Q: How can a binder grip a surface where charged and polar side chains, which are costly to pull from water, lie among hydrophobic ones? That is the problem on this HTH cro/C1-type domain-containing protein from Lacticaseibacillus.

Target: MARNPETPQDRENKAIIKQRLNRLLLANHTTQAKLSDDTHIPRSTLTGYFKGTTTPNATNVAKLASFFGVNKGAIDPRYVQTGTTAVDLADDQPAVQYQGQPLSRAELQLVRRVLEKARQ

Starting nanobody, the first baseline: QVQLVESGGGLVQAGGSLRLSCAASGFNSEPYNFHWYRQAPGKEREWVAAIGGNKHYTHYADSVKGRFTISRDNAKNTVYLQMNSLKPEDTAVYYCNVKEILPNGFIIEYWGQGTQVTVSS

Predicted starting complex, target first:
Amino acid sequence: MARNPETPQDRENKAIIKQRLNRLLLANHTTQAKLSDDTHIPRSTLTGYFKGTTTPNATNVAKLASFFGVNKGAIDPRYVQTGTTAVDLADDQPAVQYQGQPLSRAELQLVRRVLEKARQ
Amino acid sequence: QVQLVESGGGLVQAGGSLRLSCAASGFNSEPYNFHWYRQAPGKEREWVAAIGGNKHYTHYADSVKGRFTISRDNAKNTVYLQMNSLKPEDTAVYYCNVKEILPNGFIIEYWGQGTQVTVSS
């Protein structure tokens, strides 16, 4: 099965991510080499993001956001949430991560139990 | 709302040391990166050092590597710049800076008032 062709939205997202990452690199006075060393994202992979030829996966968006000290939506428009700035952990599938990875259902239930106990 | 307040500047002889502090308040719970900049009389402001929100990332201008150390205490929401082996060329007003990048890509910068460091020969 052939892969889907690149859509206009895919091209726009690549351009936006490229622009924001290059701005962040300049604003933080750092280099792609330093970024690669600190995030453990390979140089060839970063080159694609900074040239706008590929987009980062969820893990790499989280690493980049952590490195630059920003929310993921500040790098990648696919992570901009509309309508609210708060996530309710009681929601069935809250959009939350820890260290760049989504919480599993078991991890979320553990966190909920700790919070419920603390609120007694 | 957002406030950055530098302290710890003063007069010191060449070869001496100073420790600058930057107390931050009014930030949301996000892990902001902190920067130190400096500006000598008649010169443009220049970047000195950066530290990441989780303390794993530090980065220095070549002119200060090995002499200056940036650190942070997240419990106190305070950033420090330990300046050793000071030279007259380090004389400047030192500024604390935070950059926040909004979802639309705009960068908001927050600056402190600055603290004077004077290194006499």

A: It must cover the hydrophobic patches while giving buried polar groups partners. All structures and outcomes here are computed, with no measurement behind them. Numbering is sequential along each chain, and mutations are always in the binder.

Q: How does the variant with Y to F at position 32 and Y to G at 57 bind?

A: More weakly than the baseline, in prediction, with no reliable pose. In CDR1, Y32 has no steady contact, whereas Y57 in CDR2 rests against target D38 and F67. Losing that ring is the likelier cause, though neither mutation is isolated.

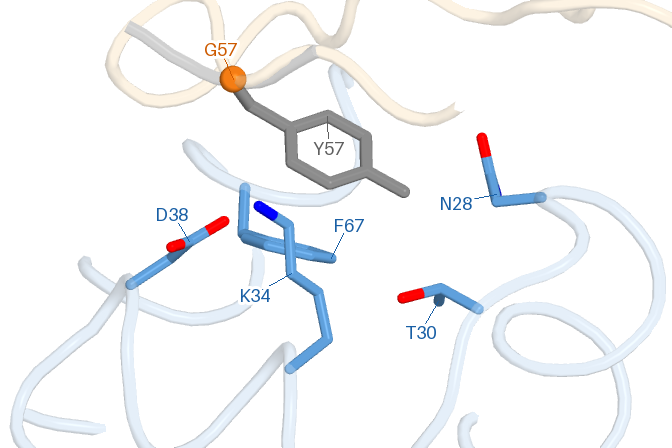
Y to G at position 57 near target D38 and F67, with the old side chain gray, the new orange and target residues blue. In every panel, a dashed line is a polar contact in that particular model; the text counts only contacts that most of the models share.

Q: What happens with I to K at position 101 and G to R at 105, both in CDR3?

A: Predicted binding gets far weaker, and the pose is uncertain. I101 lies against target L24 and V70, and the G105 backbone hydrogen-bonds to target R23. The new positive charges plausibly clash with a hydrophobic patch flanked by arginines.

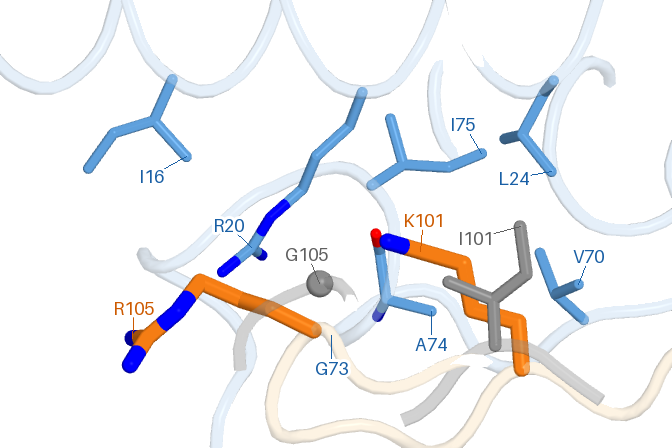
I to K at position 101 and G to R at 105, near target R20, L24 and V70.

Q: Do E to T at position 30, Y to I at 57 and K to E at 99 improve recognition?

A: No, predicted recognition worsens greatly, without a dependable pose. E30's hydrogen bond to target N71, K99's contact with target A27 and the Y57 packing are all at stake, so blame cannot be assigned.

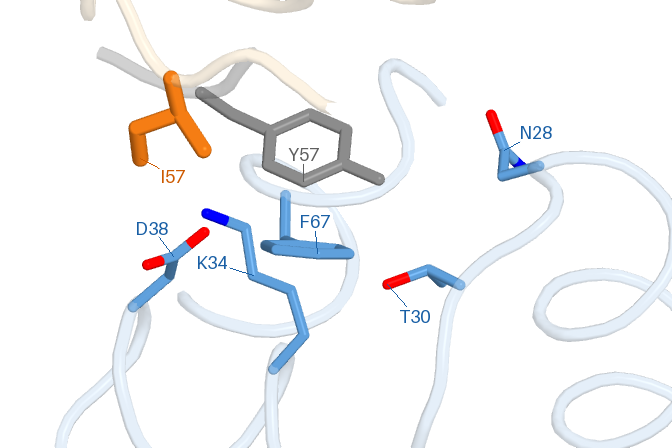
Y to I at position 57, near target D38 and F67.

Q: Is affinity gained or lost with Y to H at position 57 and K to E at 99?

A: Much is lost, by prediction, and placement is unclear. Histidine keeps a ring, but a smaller, more polar one that may cover target F67 poorly. The charge reversal could also be responsible.

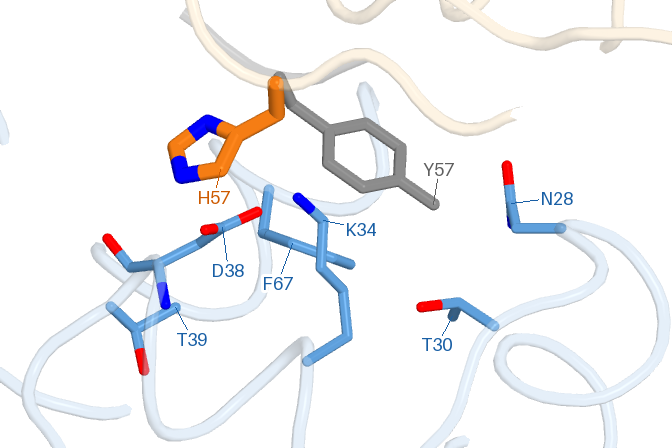
Y to H at position 57, near target D38, T39 and F67.

Q: Describe binding with N to M at position 33, Y to D at 57 and P to E at 103.

A: It is modelled as far weaker, with no trustworthy pose. Methionine cannot reproduce N33's hydrogen bond to the target F68 backbone, and aspartate may repel target D38. P103 reaches target R20 through its backbone, so glutamate's effect is unclear.

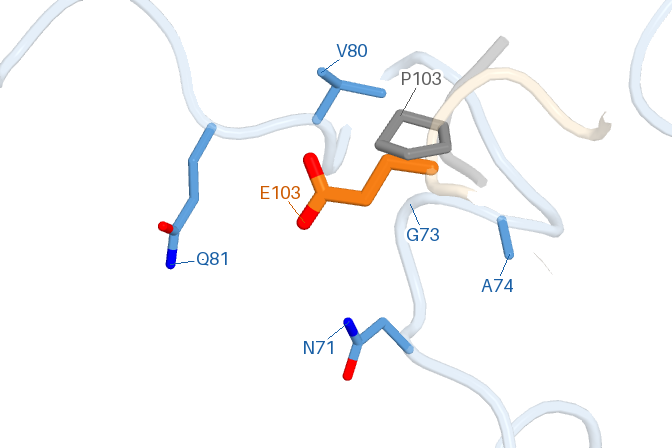
P to E at position 103, near target G73, A74 and V80.

Q: What about N to G at position 33, Y to S at 57 and L to Y at 102?

A: Predicted binding falls sharply, and the pose is unresolved. L102 only grazes target A74, so shrinking the side chains that meet target F68 and F67 seems the likelier problem.

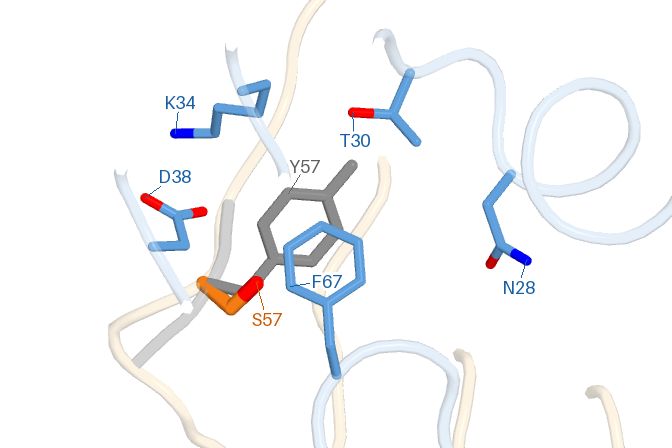
Y to S at position 57, near target K34, D38 and F67.

Q: Is recognition better with N to K at position 33, N to G at 54 and Y to A at 57?

A: No, it is computed to be far worse, with no clear docking. N54 merely brushes target S66. Lysine may be too long for N33's backbone partner, and alanine too short to reach target F67.

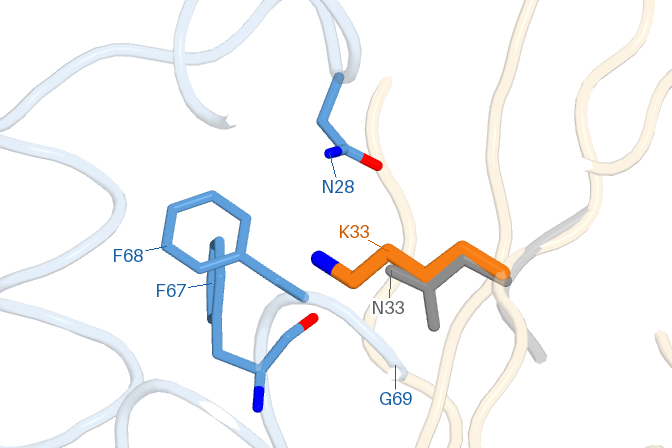
N to K at position 33, near target N28, F67 and F68.

Q: Does affinity rise or fall with Y to R at position 57 and G to Y at 105?

A: Expected affinity falls steeply. Arginine could in principle pair with target D38, but no reliable pose supports that. Tyrosine may crowd the spot where glycine's backbone meets target R23.

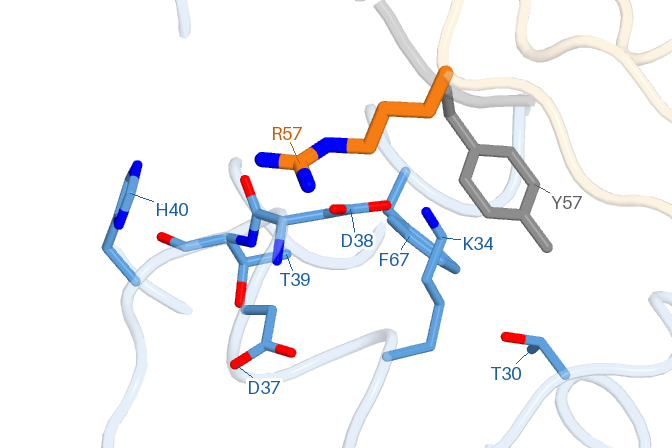
Y to R at position 57, near target D37, D38 and F67.

Q: How does binding compare with E to D at position 30, Y to N at 57 and I to D at 107?

A: It is predicted to be much weaker, and the pose is doubtful. I107 only skims target A27. The shorter acid at 30 may miss target N71, while asparagine offers target F67 little surface.

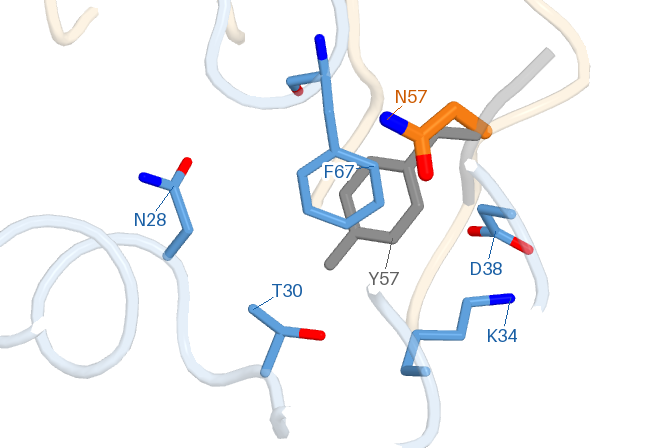
Y to N at position 57, near target D38 and F67.

Q: What follows from Y to Q at position 57, P to T at 103 and G to E at 105?

A: Modelled binding weakens greatly, with no settled pose. Besides removing the ring, this replaces a proline and a glycine that may shape CDR3 for its backbone bonds to target R20 and R23.

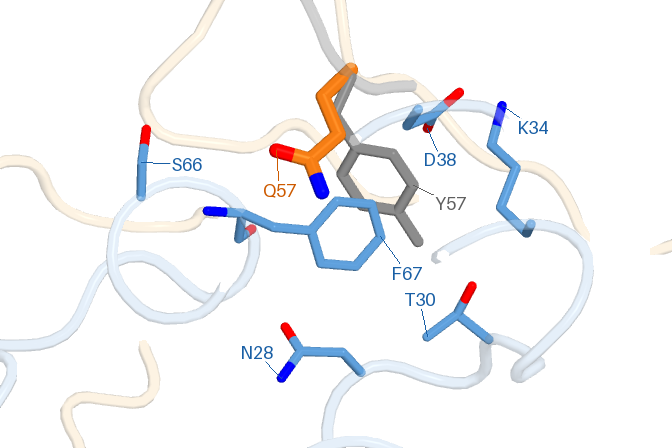
Y to Q at position 57, near target D38, S66 and F67.

Q: Do Y to K at position 57, P to G at 103 and G to Y at 105 help recognition?

A: No, it is expected to be far poorer, and the arrangement is uncertain. The same three contacts are at risk, and again a positive charge offered to target D38 brings no rescue.

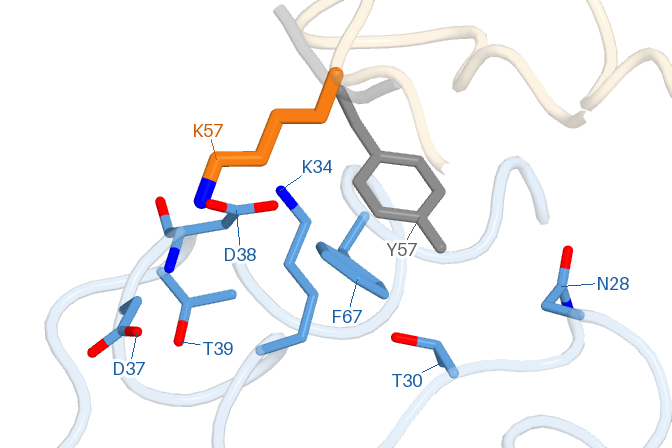
Y to K at position 57, near target D37, D38 and F67.

Q: Is affinity gained or lost with E to H at position 30 and K to W at 99?

A: Neither: it is predicted to be about the same, in a shifted pose. H30 trades the hydrogen bond to target N71 for contact with V70. W99 covers target L24, A27 and N28, where lysine met only A27. Gains and losses may cancel, and the starting design remains the baseline.

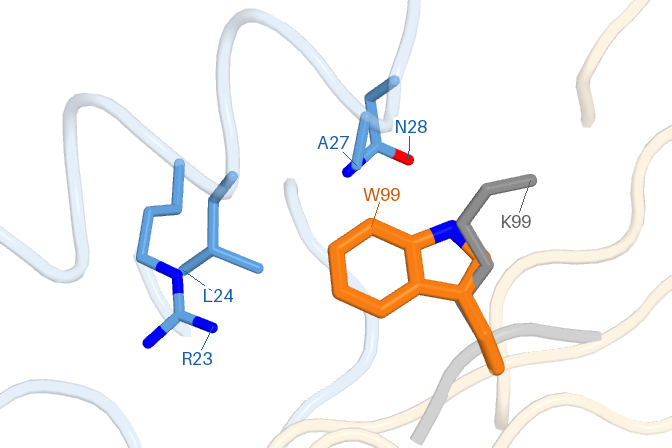
K to W at position 99, near target L24, A27 and N28.

Q: Describe the variant with Y to R at position 57 and P to V at 103.

A: Its computed binding is far weaker, with no convincing pose. Arginine again displaces the ring from target D38 and F67, so valine's own effect near target R20 stays unknown.

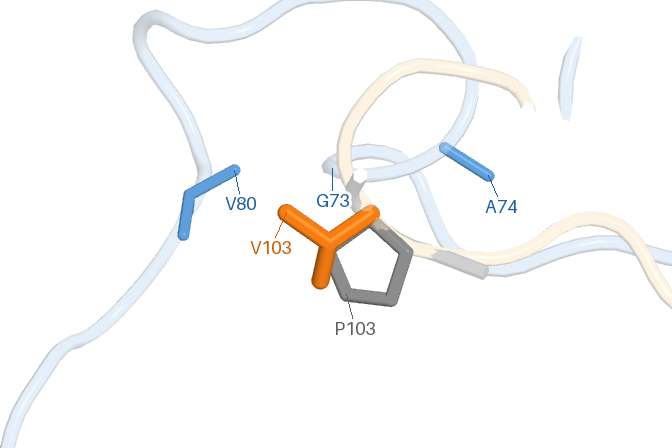
P to V at position 103, near target G73, A74 and V80.

Q: What happens with H to K at position 35, Y to S at 57 and L to Y at 102?

A: Predicted binding drops greatly, and placement is unreliable. H35 sits against target N28, and flexible lysine may fit there less well, but the missing Y57 ring could suffice as an explanation.

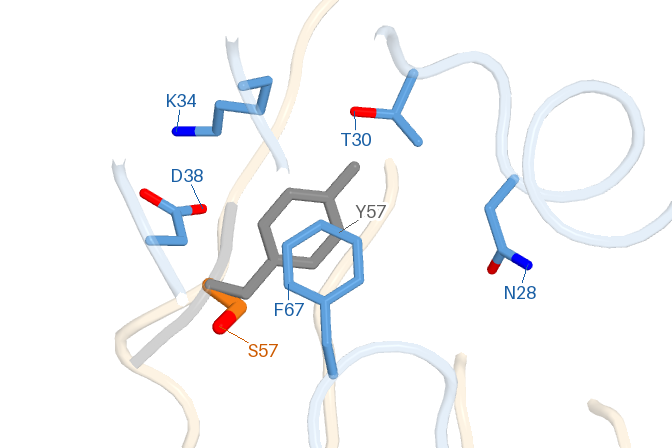
Y to S at position 57, near target N28, D38 and F67.

Q: Do Y to H at position 32 and P to D at 103 improve recognition?

A: Yes, predicted recognition improves greatly, and this becomes the baseline. The pose shifts: H32 meets target G69, where tyrosine had no steady partner, and binder N54 gains a backbone hydrogen bond with target S66. D103 keeps the backbone bond to target R20. A better-seated loop may contribute, but neither mutation can be credited alone.

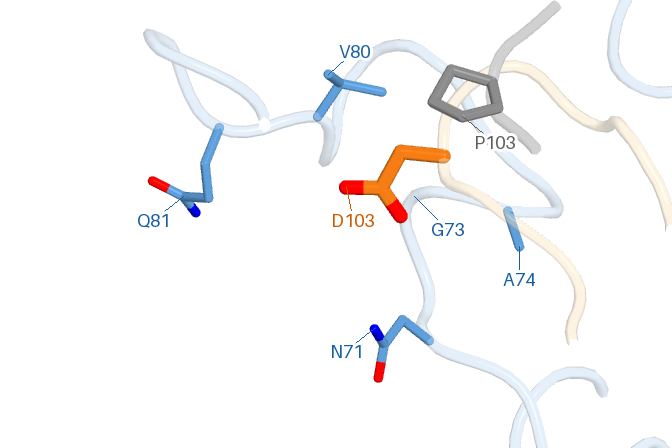
P to D at position 103, near target G73, A74 and V80.

Q: Does affinity rise or fall with K to I at position 99, I to F at 101 and I to E at 107?

A: Predicted affinity rises, making this the new baseline. I99 only brushes target A27 and R23, but F101 adds A27 to the L24 and V70 contacts. E107 turns a glancing contact with target R23 into packing and a salt bridge. Broader hydrophobic cover and charge pairing plausibly both help.

Elsewhere, binder N33 and D103 gain hydrogen bonds to the backbones of target F67 and A74, respectively. The H32 contact, the N54 bond and a backbone bond from binder N104 to target R20 disappear.

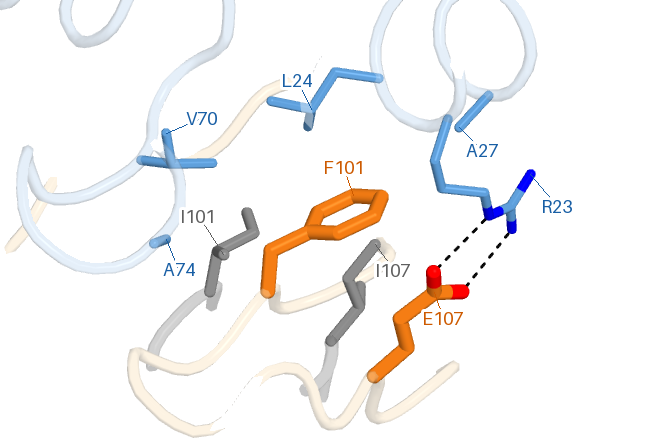
I to F at position 101 and I to E at 107, near target R23, L24, A27 and V70.

Q: How does binding compare with Y to L at position 57, L to W at 102 and E to I at 107?

A: It is modelled as far weaker, so the baseline stays. L57 still lies against target D38 and F67, but W102 gives up leucine's packing on target A95 and only grazes A74. I107 touches target R23 without the salt bridge. In the shifted pose, binder F101 gains R23, while I108 and E109 lose target Q93. The damage may therefore lie mainly in CDR3.

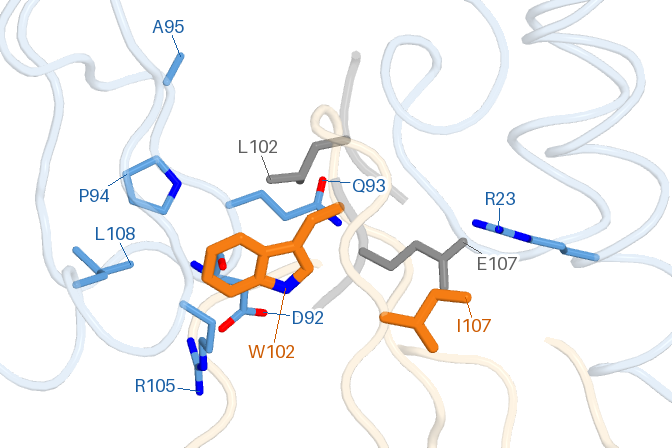
L to W at position 102 and E to I at 107, near target R23, Q93 and A95.

Q: Which design is best overall?

A: The one carrying H32, I99, F101, D103 and E107. It has a confident modelled interface and is predicted to bind far better than the start.

Final sequence: QVQLVESGGGLVQAGGSLRLSCAASGFNSEPHNFHWYRQAPGKEREWVAAIGGNKHYTHYADSVKGRFTISRDNAKNTVYLQMNSLKPEDTAVYYCNVIEFLDNGFEIEYWGQGTQVTVSS

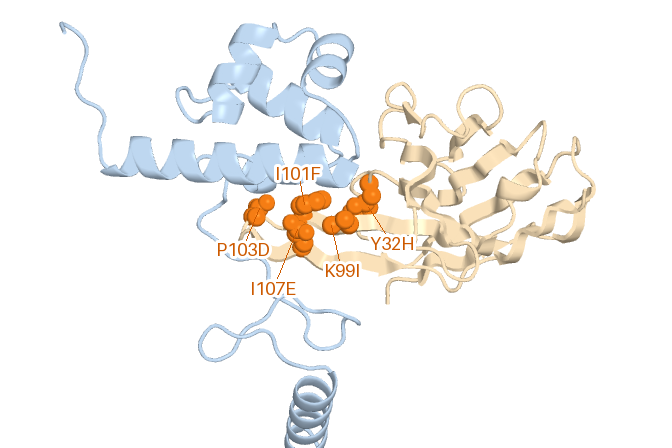
The whole final complex, with the target pale blue, the binder pale orange and side chains that differ from the start as orange spheres.

Q: What does this target want from a binder?

A: The predictions favor tyrosine at 57 against target D38 and F67. Every variant replacing it fares worse, though always with other mutations present. They also favor binder N33, H35, Y37 and H59 as hydrogen-bonding partners for target N28, H29 and the F67 and F68 backbone, with W47 against H29.

In CDR3, they favor a large hydrophobic side chain at 101 over target L24, A27 and V70, glutamate at 107 for R23, and aspartate at 103 bonding to the A74 backbone. Binder L102, F106, I108 and E109 hold target Q93 and A95 to Q97. With the caveat that mutations come in groups, the predictions argue against positive charge at 101, replacing G105, enlarging L102 and giving up the salt bridge to R23.